# Design review: a nanobody against a sponge HIRAN domain

Target, a HIRAN domain-containing protein from Amphimedon queenslandica: MAERSQKKERFTLTSVIRGHHVYKRIWTPYMNEKLTATPAEDNPFDKYAVAVMKNEDIVGHIPRKLAKVSWHFIKRGGEIKITVTGKRQKGLGLEVPCEYVFVGSKHMIGKLRNLSLTTIDL

Starting nanobody: EVQLVESGGGLVQPGGSLTLSCAASGSSVSTAVMAWYRQAPGKKRELVAGITSDGATRYMDSVKGRFTISRDNAKNSVYLQMNSLRAEDTAVYYCAAVFFGADLLYYWGQGTLVTVSS

In silico complex, binder last:
């Protein structure tokens, strides 16, 4: 049977980790800190919430504008890696600058590229 | 904070070409979605072309085949090559860096005027 897996591709977006004001007691971010993302299970307040994880601790969330696509991306076998790129800053509460690196199949990344380009239409 | 400065606008005859440049400073834009928008007098600002951090592109229909967006992350810059210019391409062209925070965050340049006229 021919192998059907595809080479993993990467796509990076500059963004923030949302909700730091909730988690500041257990997490002090530092430059180049590496974190992971986990989709929420059975969240009655946000069906598509995606938590940012430091080990087993939730330390923030992916912003709402990216949440639904990120949730589906992970559920379909993708991975989202996070790198902290700056100091905490004000936003909707405290936010932490970061890069989200989406790792997945060419097809999944292609859809993400297209979404990012259509979402910026005014 | 990101500052964007456009250049390369001017007066050109129909059928002519121009290259717009956008230099970013303050912070790297290498992982932003970069784009060119334009606004003609009395009209809404519209997306002309966009480019992802890794080089995928999208164009408005009326400029496909005539305009090319590109980026040079080492120079923190983005470009718009405009060929076969038409009168309806006359507008102020704006460079934007777009970040996906809690909402979309647009950093805008001041704009550069392109006039296509006989």
């Amino acid at each position: 049977m021919a192998e059907r897996s595809q080479k993993k591709e990467r796509f990076t977006l500059t963004s923030v980790i949302r909700g730091h004001h909730v988690y500041k007691r257990i997490w002090t971010p530092y430059m180049n800190e590496k974190l992971t993302a986990t989709p929420a299970e059975d969240n009655p307040f946000d069906k598509y919430a995606v938590a940012v994880m430091k080990n087993e601790d939730i330390v923030g969330h992916i912003p709402r504008k990216l949440a639904k696509v990120s949730w589906h991306f992970i559920k379909r076998g993708g991975e989202i890696k996070i790198t902290v790129t700056g100091k905490r800053q004000k936003g909707l509460g405290l936010e932490v600058p970061c890069e989200y690196v989406f790792v997945g199949s060419k097809h999944m990344i292609g859809k993400l590229r297209n979404l990012s380009l259509t979402t910026i239409d005014l | 904070e990101v500052q964007l400065v456009e250049s390369g606008g001017g007066l050109v005859q129909p059928g002519g070409s121009l290259t717009l440049s956008c230099a970013a400073s303050g912070s790297s834009v290498s992982t932003a979605v970069m784009a060119w928008y334009r606004q003609a007098p009395g009209k809404k600002r519209e997306l002309v072309a966009g480019i992802t951090s890794d080089g995928a592109t999208r164009y408005m229909d009326s400029v496909k085949g005539r305009f090319t967006i590109s980026r040079d992350n080492a120079k923190n810059s983005v470009y718009l090559q405009m060929n076969s210019l038409r009168a309806e391409d006359t507008a102020v062209y704006y460079c934007a860096a777009v970040f996906f925070g809690a909402d979309l965050l647009y950093y805008w340049g001041q704009g550069t005027l392109v006039t296509v006229s006989s």

The site combines the target's Phe11–Val16 strand, nearby Lys65 and Leu66, and a C-terminal helix that runs through Ile120 into a short tail, Asp121 and Leu122. Structures and binding outcomes here are all computed, not measured. Replacements are always in the binder, and numbering is sequential along each chain, without an antibody scheme.

## 1. Val33→Ser, Thr57→Phe and Tyr106→Leu

Val33 rests on target Ile120, Thr57 grazes Leu117, and Tyr106 touches Leu122 and hydrogen-bonds to the Ile120 backbone. These replacements push predicted binding sharply downward, leaving no reliable pose. Lost grip on the target's C-terminus is plausible, though no single replacement can be blamed.

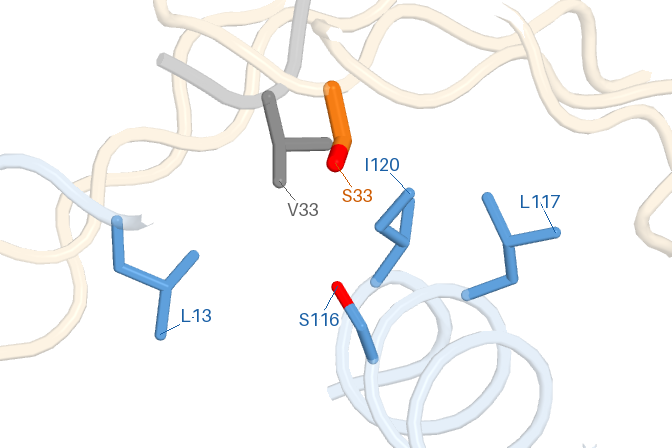
Val33→Ser near target Ser116 and Ile120, with the old side chain gray, the new one orange and target residues blue. Only one of the repeated predictions is pictured each time, with dashes for its possible hydrogen bonds; only those that persist from model to model count as bonds in the text.

## 2. Thr31→Asp and Asp103→Asn

In CDR1, Thr31 touches target Thr12 and Glu99 and hydrogen-bonds to Thr14; in CDR3, Asp103 forms a salt bridge with target Lys65. The pair is expected to lower affinity. Asp31 still bonds to Thr14 but lies near negative Glu99, while neutral Asn103 loses the bridge. Either electrostatic cost could contribute.

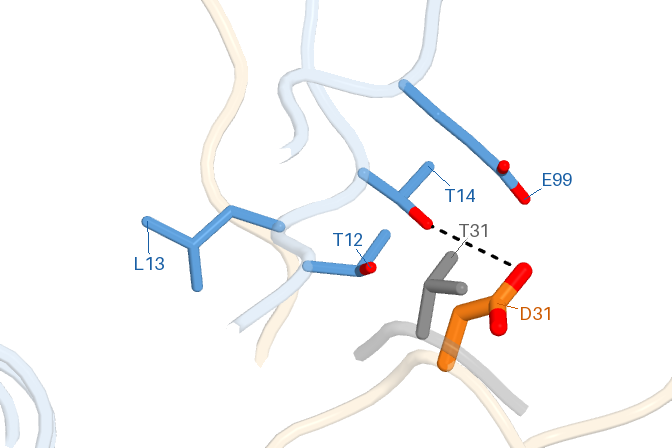
Thr31→Asp near target Thr12, Thr14 and Glu99.

## 3. Thr52→Ala and Gly101→Ile

CDR2's Thr52 sits against target Phe11, Arg113 and Leu117, while CDR3's Gly101 only skims the surface. Modelled binding is weaker. Ile101 reaches target Val16, but Ala52 loses Arg113 and binder Phe100 loses target Thr119. The lost packing may outweigh the gains.

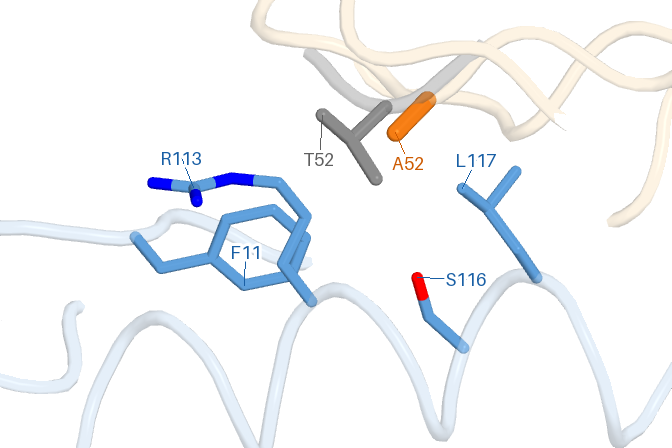
Thr52→Ala near target Phe11, Arg113 and Leu117.

## 4. Phe100→Asn

CDR3's Phe100 nestles among target Leu13, Leu66, Ser116 and Thr119, its backbone bonding to Thr14 and Ser15. Once it is replaced, the predicted interaction is severely undermined, with no convincing complex. A small polar amide probably cannot fill this leucine-lined pocket.

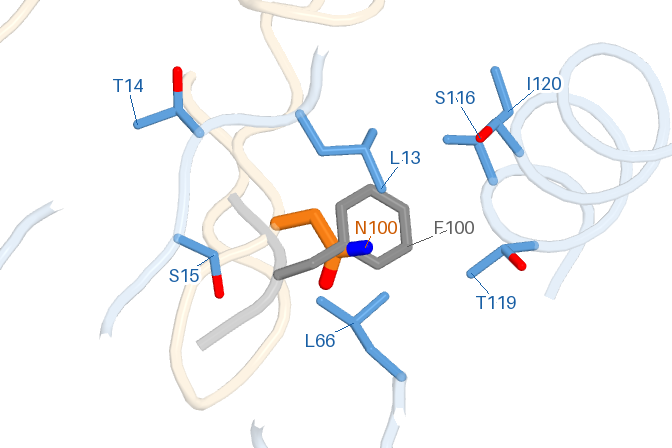
Phe100→Asn near target Leu13, Leu66 and Thr119.

## 5. Ser28→Thr and Ser53→His

Ser28 in CDR1 has no lasting contact; Ser53 in CDR2 hydrogen-bonds to the backbone of target Thr12. In the model, the pair renders the binder stickier, and this mutant becomes the current lead. His53 keeps the bond and adds packing against target Phe11 and Thr12. That may help, although Thr28, still without steady contact, cannot be ruled out.

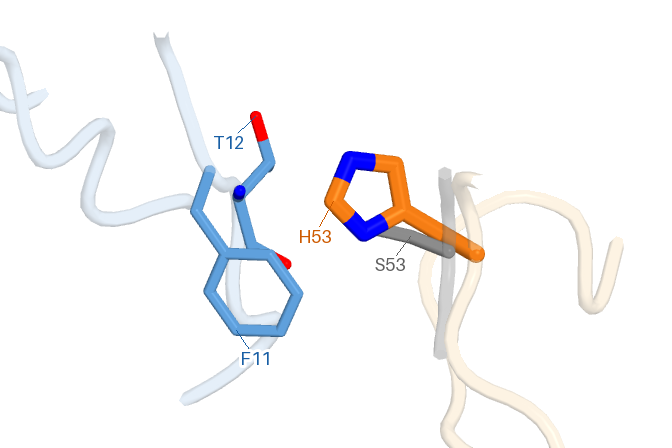
Ser53→His near target Phe11 and Thr12.

## 6. His53→Gly

This replacement removes the ring lying against target Phe11 and Thr12. Predicted binding hardly moves, and the current lead keeps His53. Gly53 makes no persistent contact, suggesting that the histidine's contacts are dispensable or offset, perhaps by binder Leu104 newly meeting target Ile120.

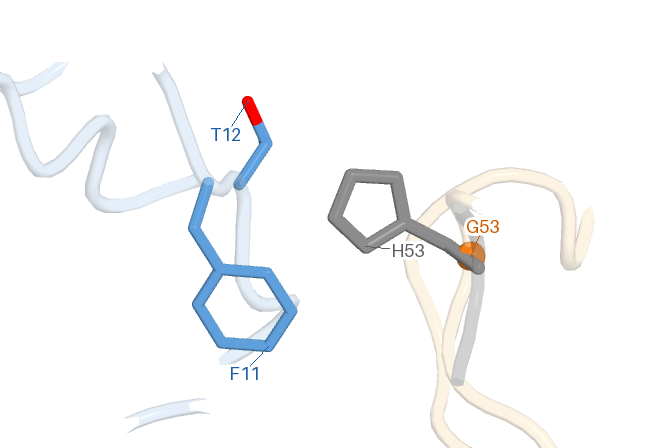
His53→Gly near target Phe11 and Thr12.

## 7. Arg58→Tyr

Arg58 in CDR2 lies along target Leu117 and Thr118. Tyrosine is expected to lower affinity greatly, and no dependable pose emerges. A rigid, neutral ring may be a poor substitute for a flexible cation near target Asp121.

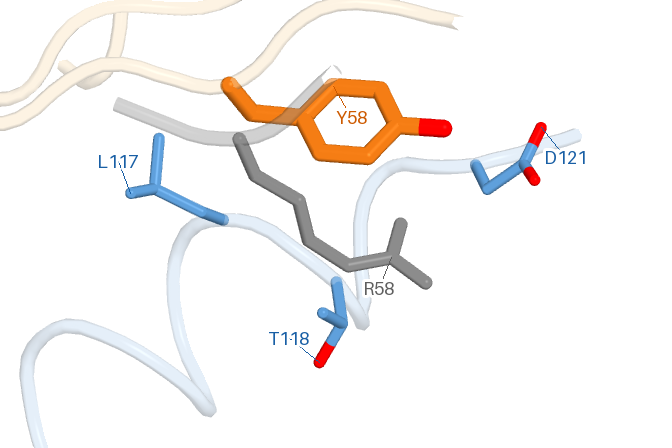
Arg58→Tyr near target Leu117, Thr118 and Asp121.

## 8. His53→Ala and Phe100→Ile

His53 contacts target Phe11 and Thr12, and Phe100 fills the leucine-lined pocket. Computed binding is much weaker. Ala53 loses contact, while Ile100 retains only target Leu13 and Ser116, without the backbone bonds. Since glycine is tolerated at 53, the shorter, branched Ile100 is the likelier cause.

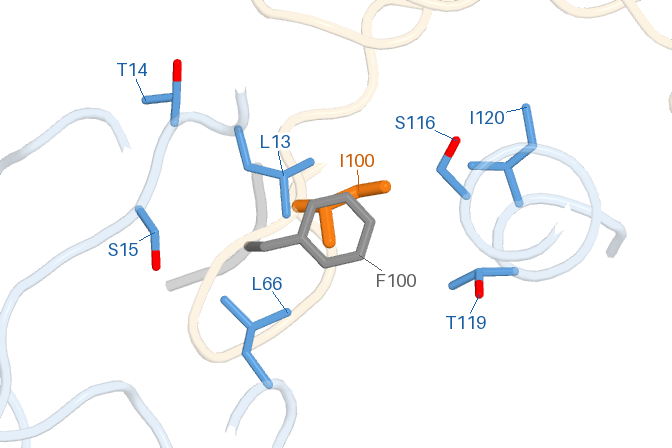
Phe100→Ile near target Leu13, Leu66 and Ser116.

## 9. Ala35→Arg

Ala35, at the end of CDR1, just brushes target Ile120. With arginine there, the modelled interaction is badly undermined and the binder cannot be placed confidently. A long, charged side chain probably crowds this hydrophobic spot.

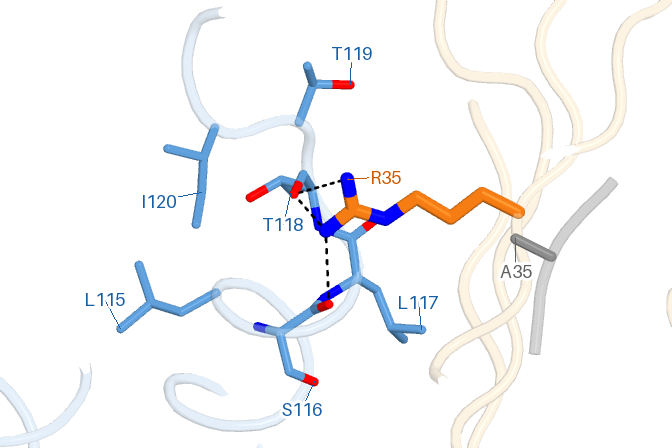
Ala35→Arg near target Leu117 and Ile120.

## 10. Gly50→Lys, Arg58→Lys and Tyr106→Gln

Gly50 grazes target Leu117, Arg58 touches Leu117 and Thr118, and Tyr106 holds Ile120 and Leu122. Together the replacements drive predicted binding far downward, without a trustworthy pose. Crowding at 50 or losing the ring at 106 could contribute, but the three effects are inseparable.

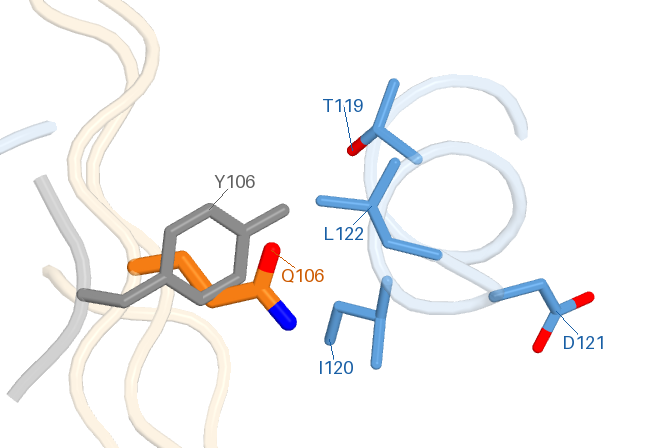
Tyr106→Gln near target Ile120 and Leu122.

## 11. Thr31→Gly, His53→Ser and Phe99→Tyr

Thr31 and CDR3's Phe99 both contact target Thr14, while His53 meets Phe11 and Thr12. The combination is expected to raise affinity and becomes the current lead. Gly31 bonds backbone to backbone with Thr14, Tyr99 keeps the packing there, and Ser53 keeps the Thr12 bond. Binder Arg58 gains a salt bridge to target Asp121 and a bond to the Leu117 backbone. Better overall seating is possible, but those Arg58 contacts also appear in weaker mutant 3, so they are no guarantee.

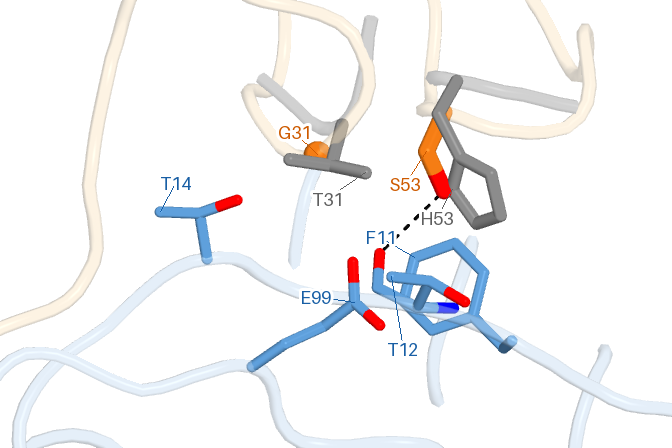
Thr31→Gly and His53→Ser near target Phe11, Thr12 and Thr14.

## 12. Tyr106→Trp

Tyr106 in CDR3 hydrogen-bonds to the backbone of target Ile120 and leans on Leu122. Once tryptophan is in place, the predicted interaction is strengthened, and the replacement is carried forward. Trp106 gives up the bond but packs against both residues, suggesting that broad nonpolar coverage matters more here. Binder Phe100 also trades target Ser116 for Leu115.

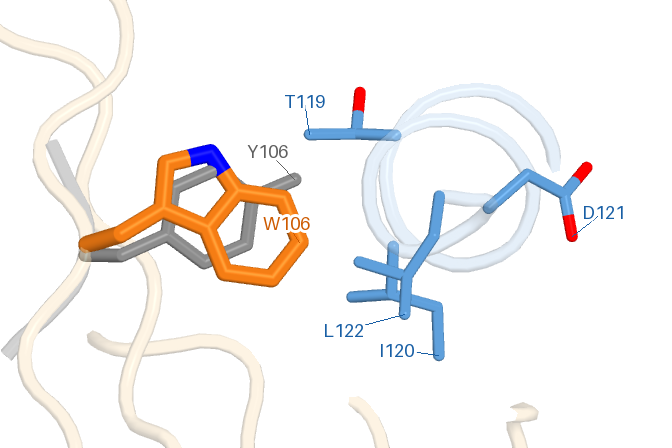
Tyr106→Trp near target Ile120 and Leu122.

## 13. Arg58→Tyr, Val98→Ala and Tyr99→Thr

Arg58 engages target Leu117 and Asp121, Val98 touches Ile120, and Tyr99 covers Thr14. These replacements render the modelled binder far less sticky, with no credible pose. Arg58→Tyr may be sufficient, given mutant 7, so the two smaller CDR3 side chains cannot be judged.

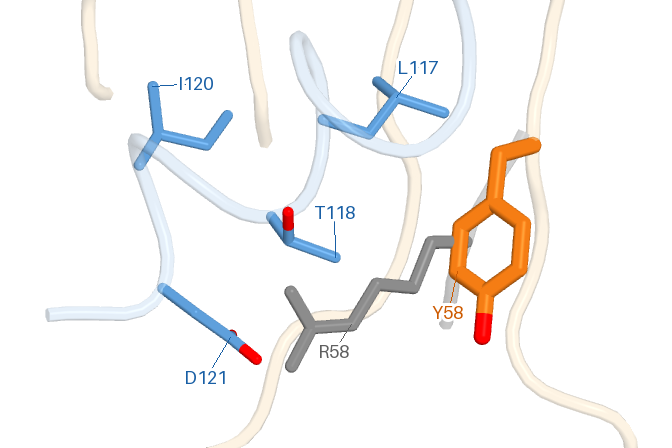
Arg58→Tyr near target Leu117, Ile120 and Asp121.

## 14. Thr52→Phe

Thr52 is tucked between target Phe11, Arg113 and Leu117. Phenylalanine pushes computed binding steeply downward, and the complex has no well-defined arrangement. The ring is probably too large for the space.

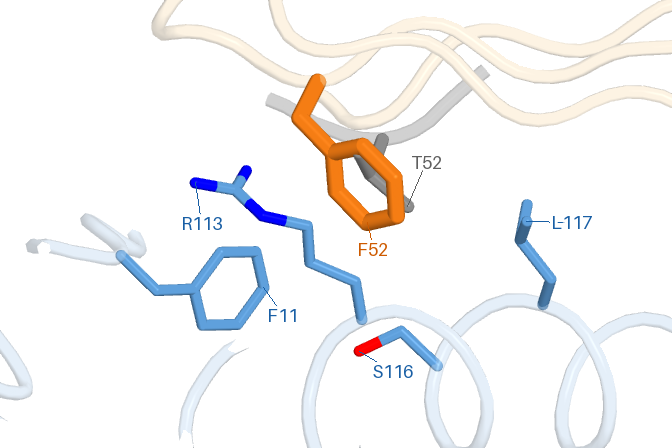
Thr52→Phe near target Phe11, Arg113 and Leu117.

## 15. Phe100→Met

Phe100 now contacts target Leu13, Leu66, Leu115 and Thr119. Methionine is expected to lower affinity. It loses Leu13 but keeps the others and the backbone bond to target Ser15. A flexible hydrophobic chain seems to replace the ring only partly.

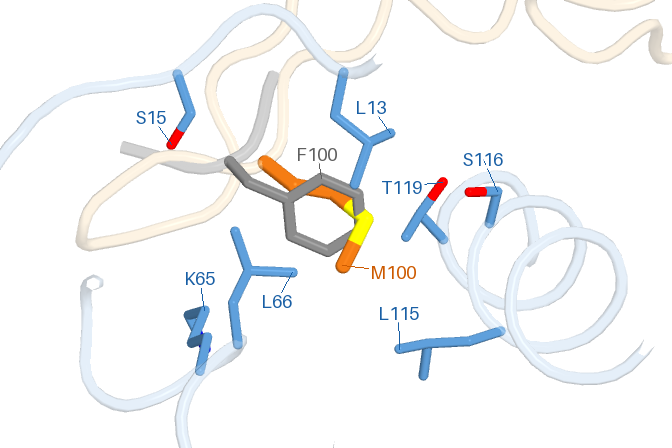
Phe100→Met near target Leu13, Leu66 and Leu115.

## 16. Ser53→Val

Ser53 hydrogen-bonds to the backbone of target Thr12. Predicted binding with valine is much weaker. Val53 touches target Phe11 but loses the bond. Glycine also loses it, harmlessly, in an earlier lead, so valine's branched bulk beside the strand may be the greater problem.

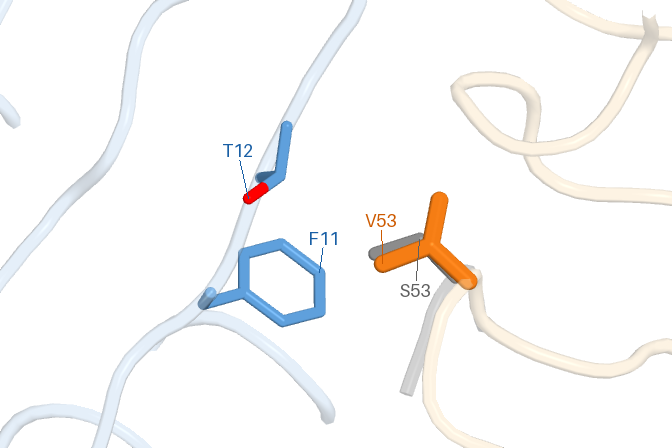
Ser53→Val near target Phe11 and Thr12.

## 17. Thr52→Val

This replacement swaps a hydroxyl for a methyl where Thr52 meets target Phe11, Arg113 and Leu117. The modelled interaction is undermined. Val52 gains target Ser116 and loses Arg113. Because the shapes are similar, polarity probably matters, although Thr52 shows no hydrogen bond to the target.

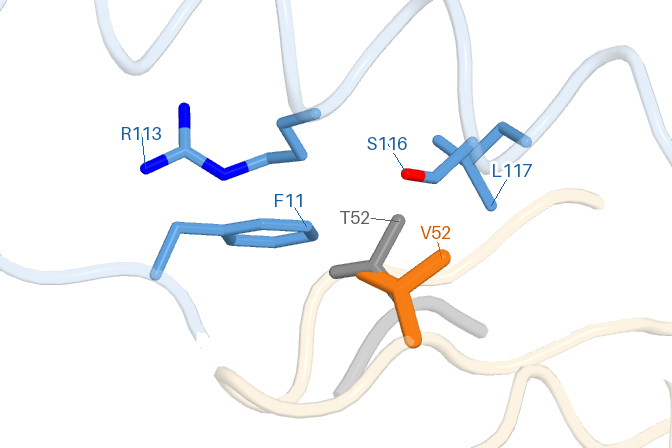
Thr52→Val near target Phe11, Arg113 and Ser116.

## 18. Ile51→Leu and Thr52→Ile

Ile51 skims target Leu117, and Thr52 contacts Phe11, Arg113 and Leu117. The pair is predicted to make the binder far less sticky. Ile52 keeps those contacts and adds target Ser116, and CDR1 gains bonds to target Glu99, but framework Tyr37 and Arg45 release the target's C-terminus. Extra bulk may tilt the binder, though neither replacement is isolated.

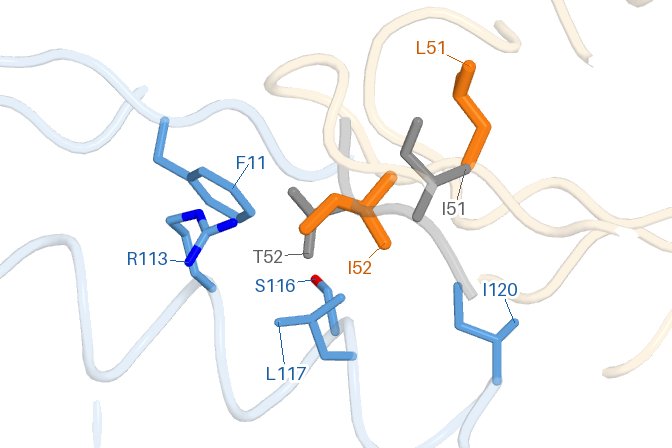
Thr52→Ile and Ile51→Leu near target Phe11, Leu117 and Ile120.

## The resulting design and what the target wants

The best design overall is mutant 12: EVQLVESGGGLVQPGGSLTLSCAASGSTVSGAVMAWYRQAPGKKRELVAGITSDGATRYMDSVKGRFTISRDNAKNSVYLQMNSLRAEDTAVYYCAAVYFGADLLWYWGQGTLVTVSS

It carries Ser28→Thr, Thr31→Gly, Phe99→Tyr and Tyr106→Trp, with serine restored at 53. Its interface is confidently modelled, and its predicted binding is far better than the starting nanobody's.

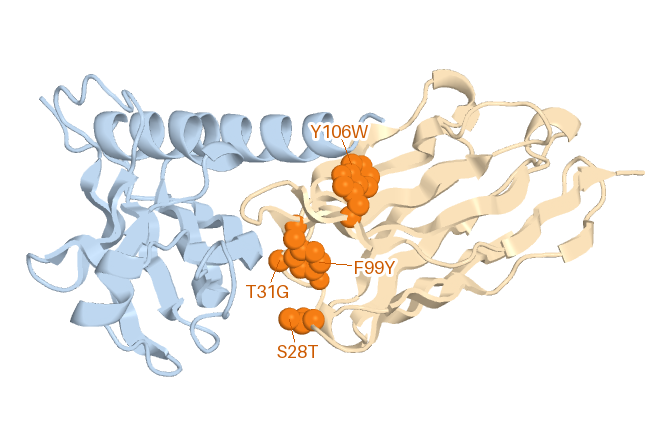
The final complex, with the target pale blue, the binder pale orange and side chains that differ from the start as orange spheres.

The predictions favor two aromatic anchors on the binder: Phe100 in the target's leucine-lined pocket, and Trp106 over target Ile120 and Leu122. Binder Val33, Tyr37, Arg45, Leu47, Val98 and Trp108 complete the cradle around that C-terminus. Along the target strand, the best model uses small binder residues, Gly31 and Ser53, for hydrogen bonds to the backbone. In CDR2, it has compact, polar Thr52, with Asp54 and Arg58 complementing the charges of target Arg113 and Asp121.

The predictions argue against asparagine, isoleucine or methionine at binder position 100, bulky or purely nonpolar side chains at 52, valine at 53, tyrosine at 58 and arginine at 35.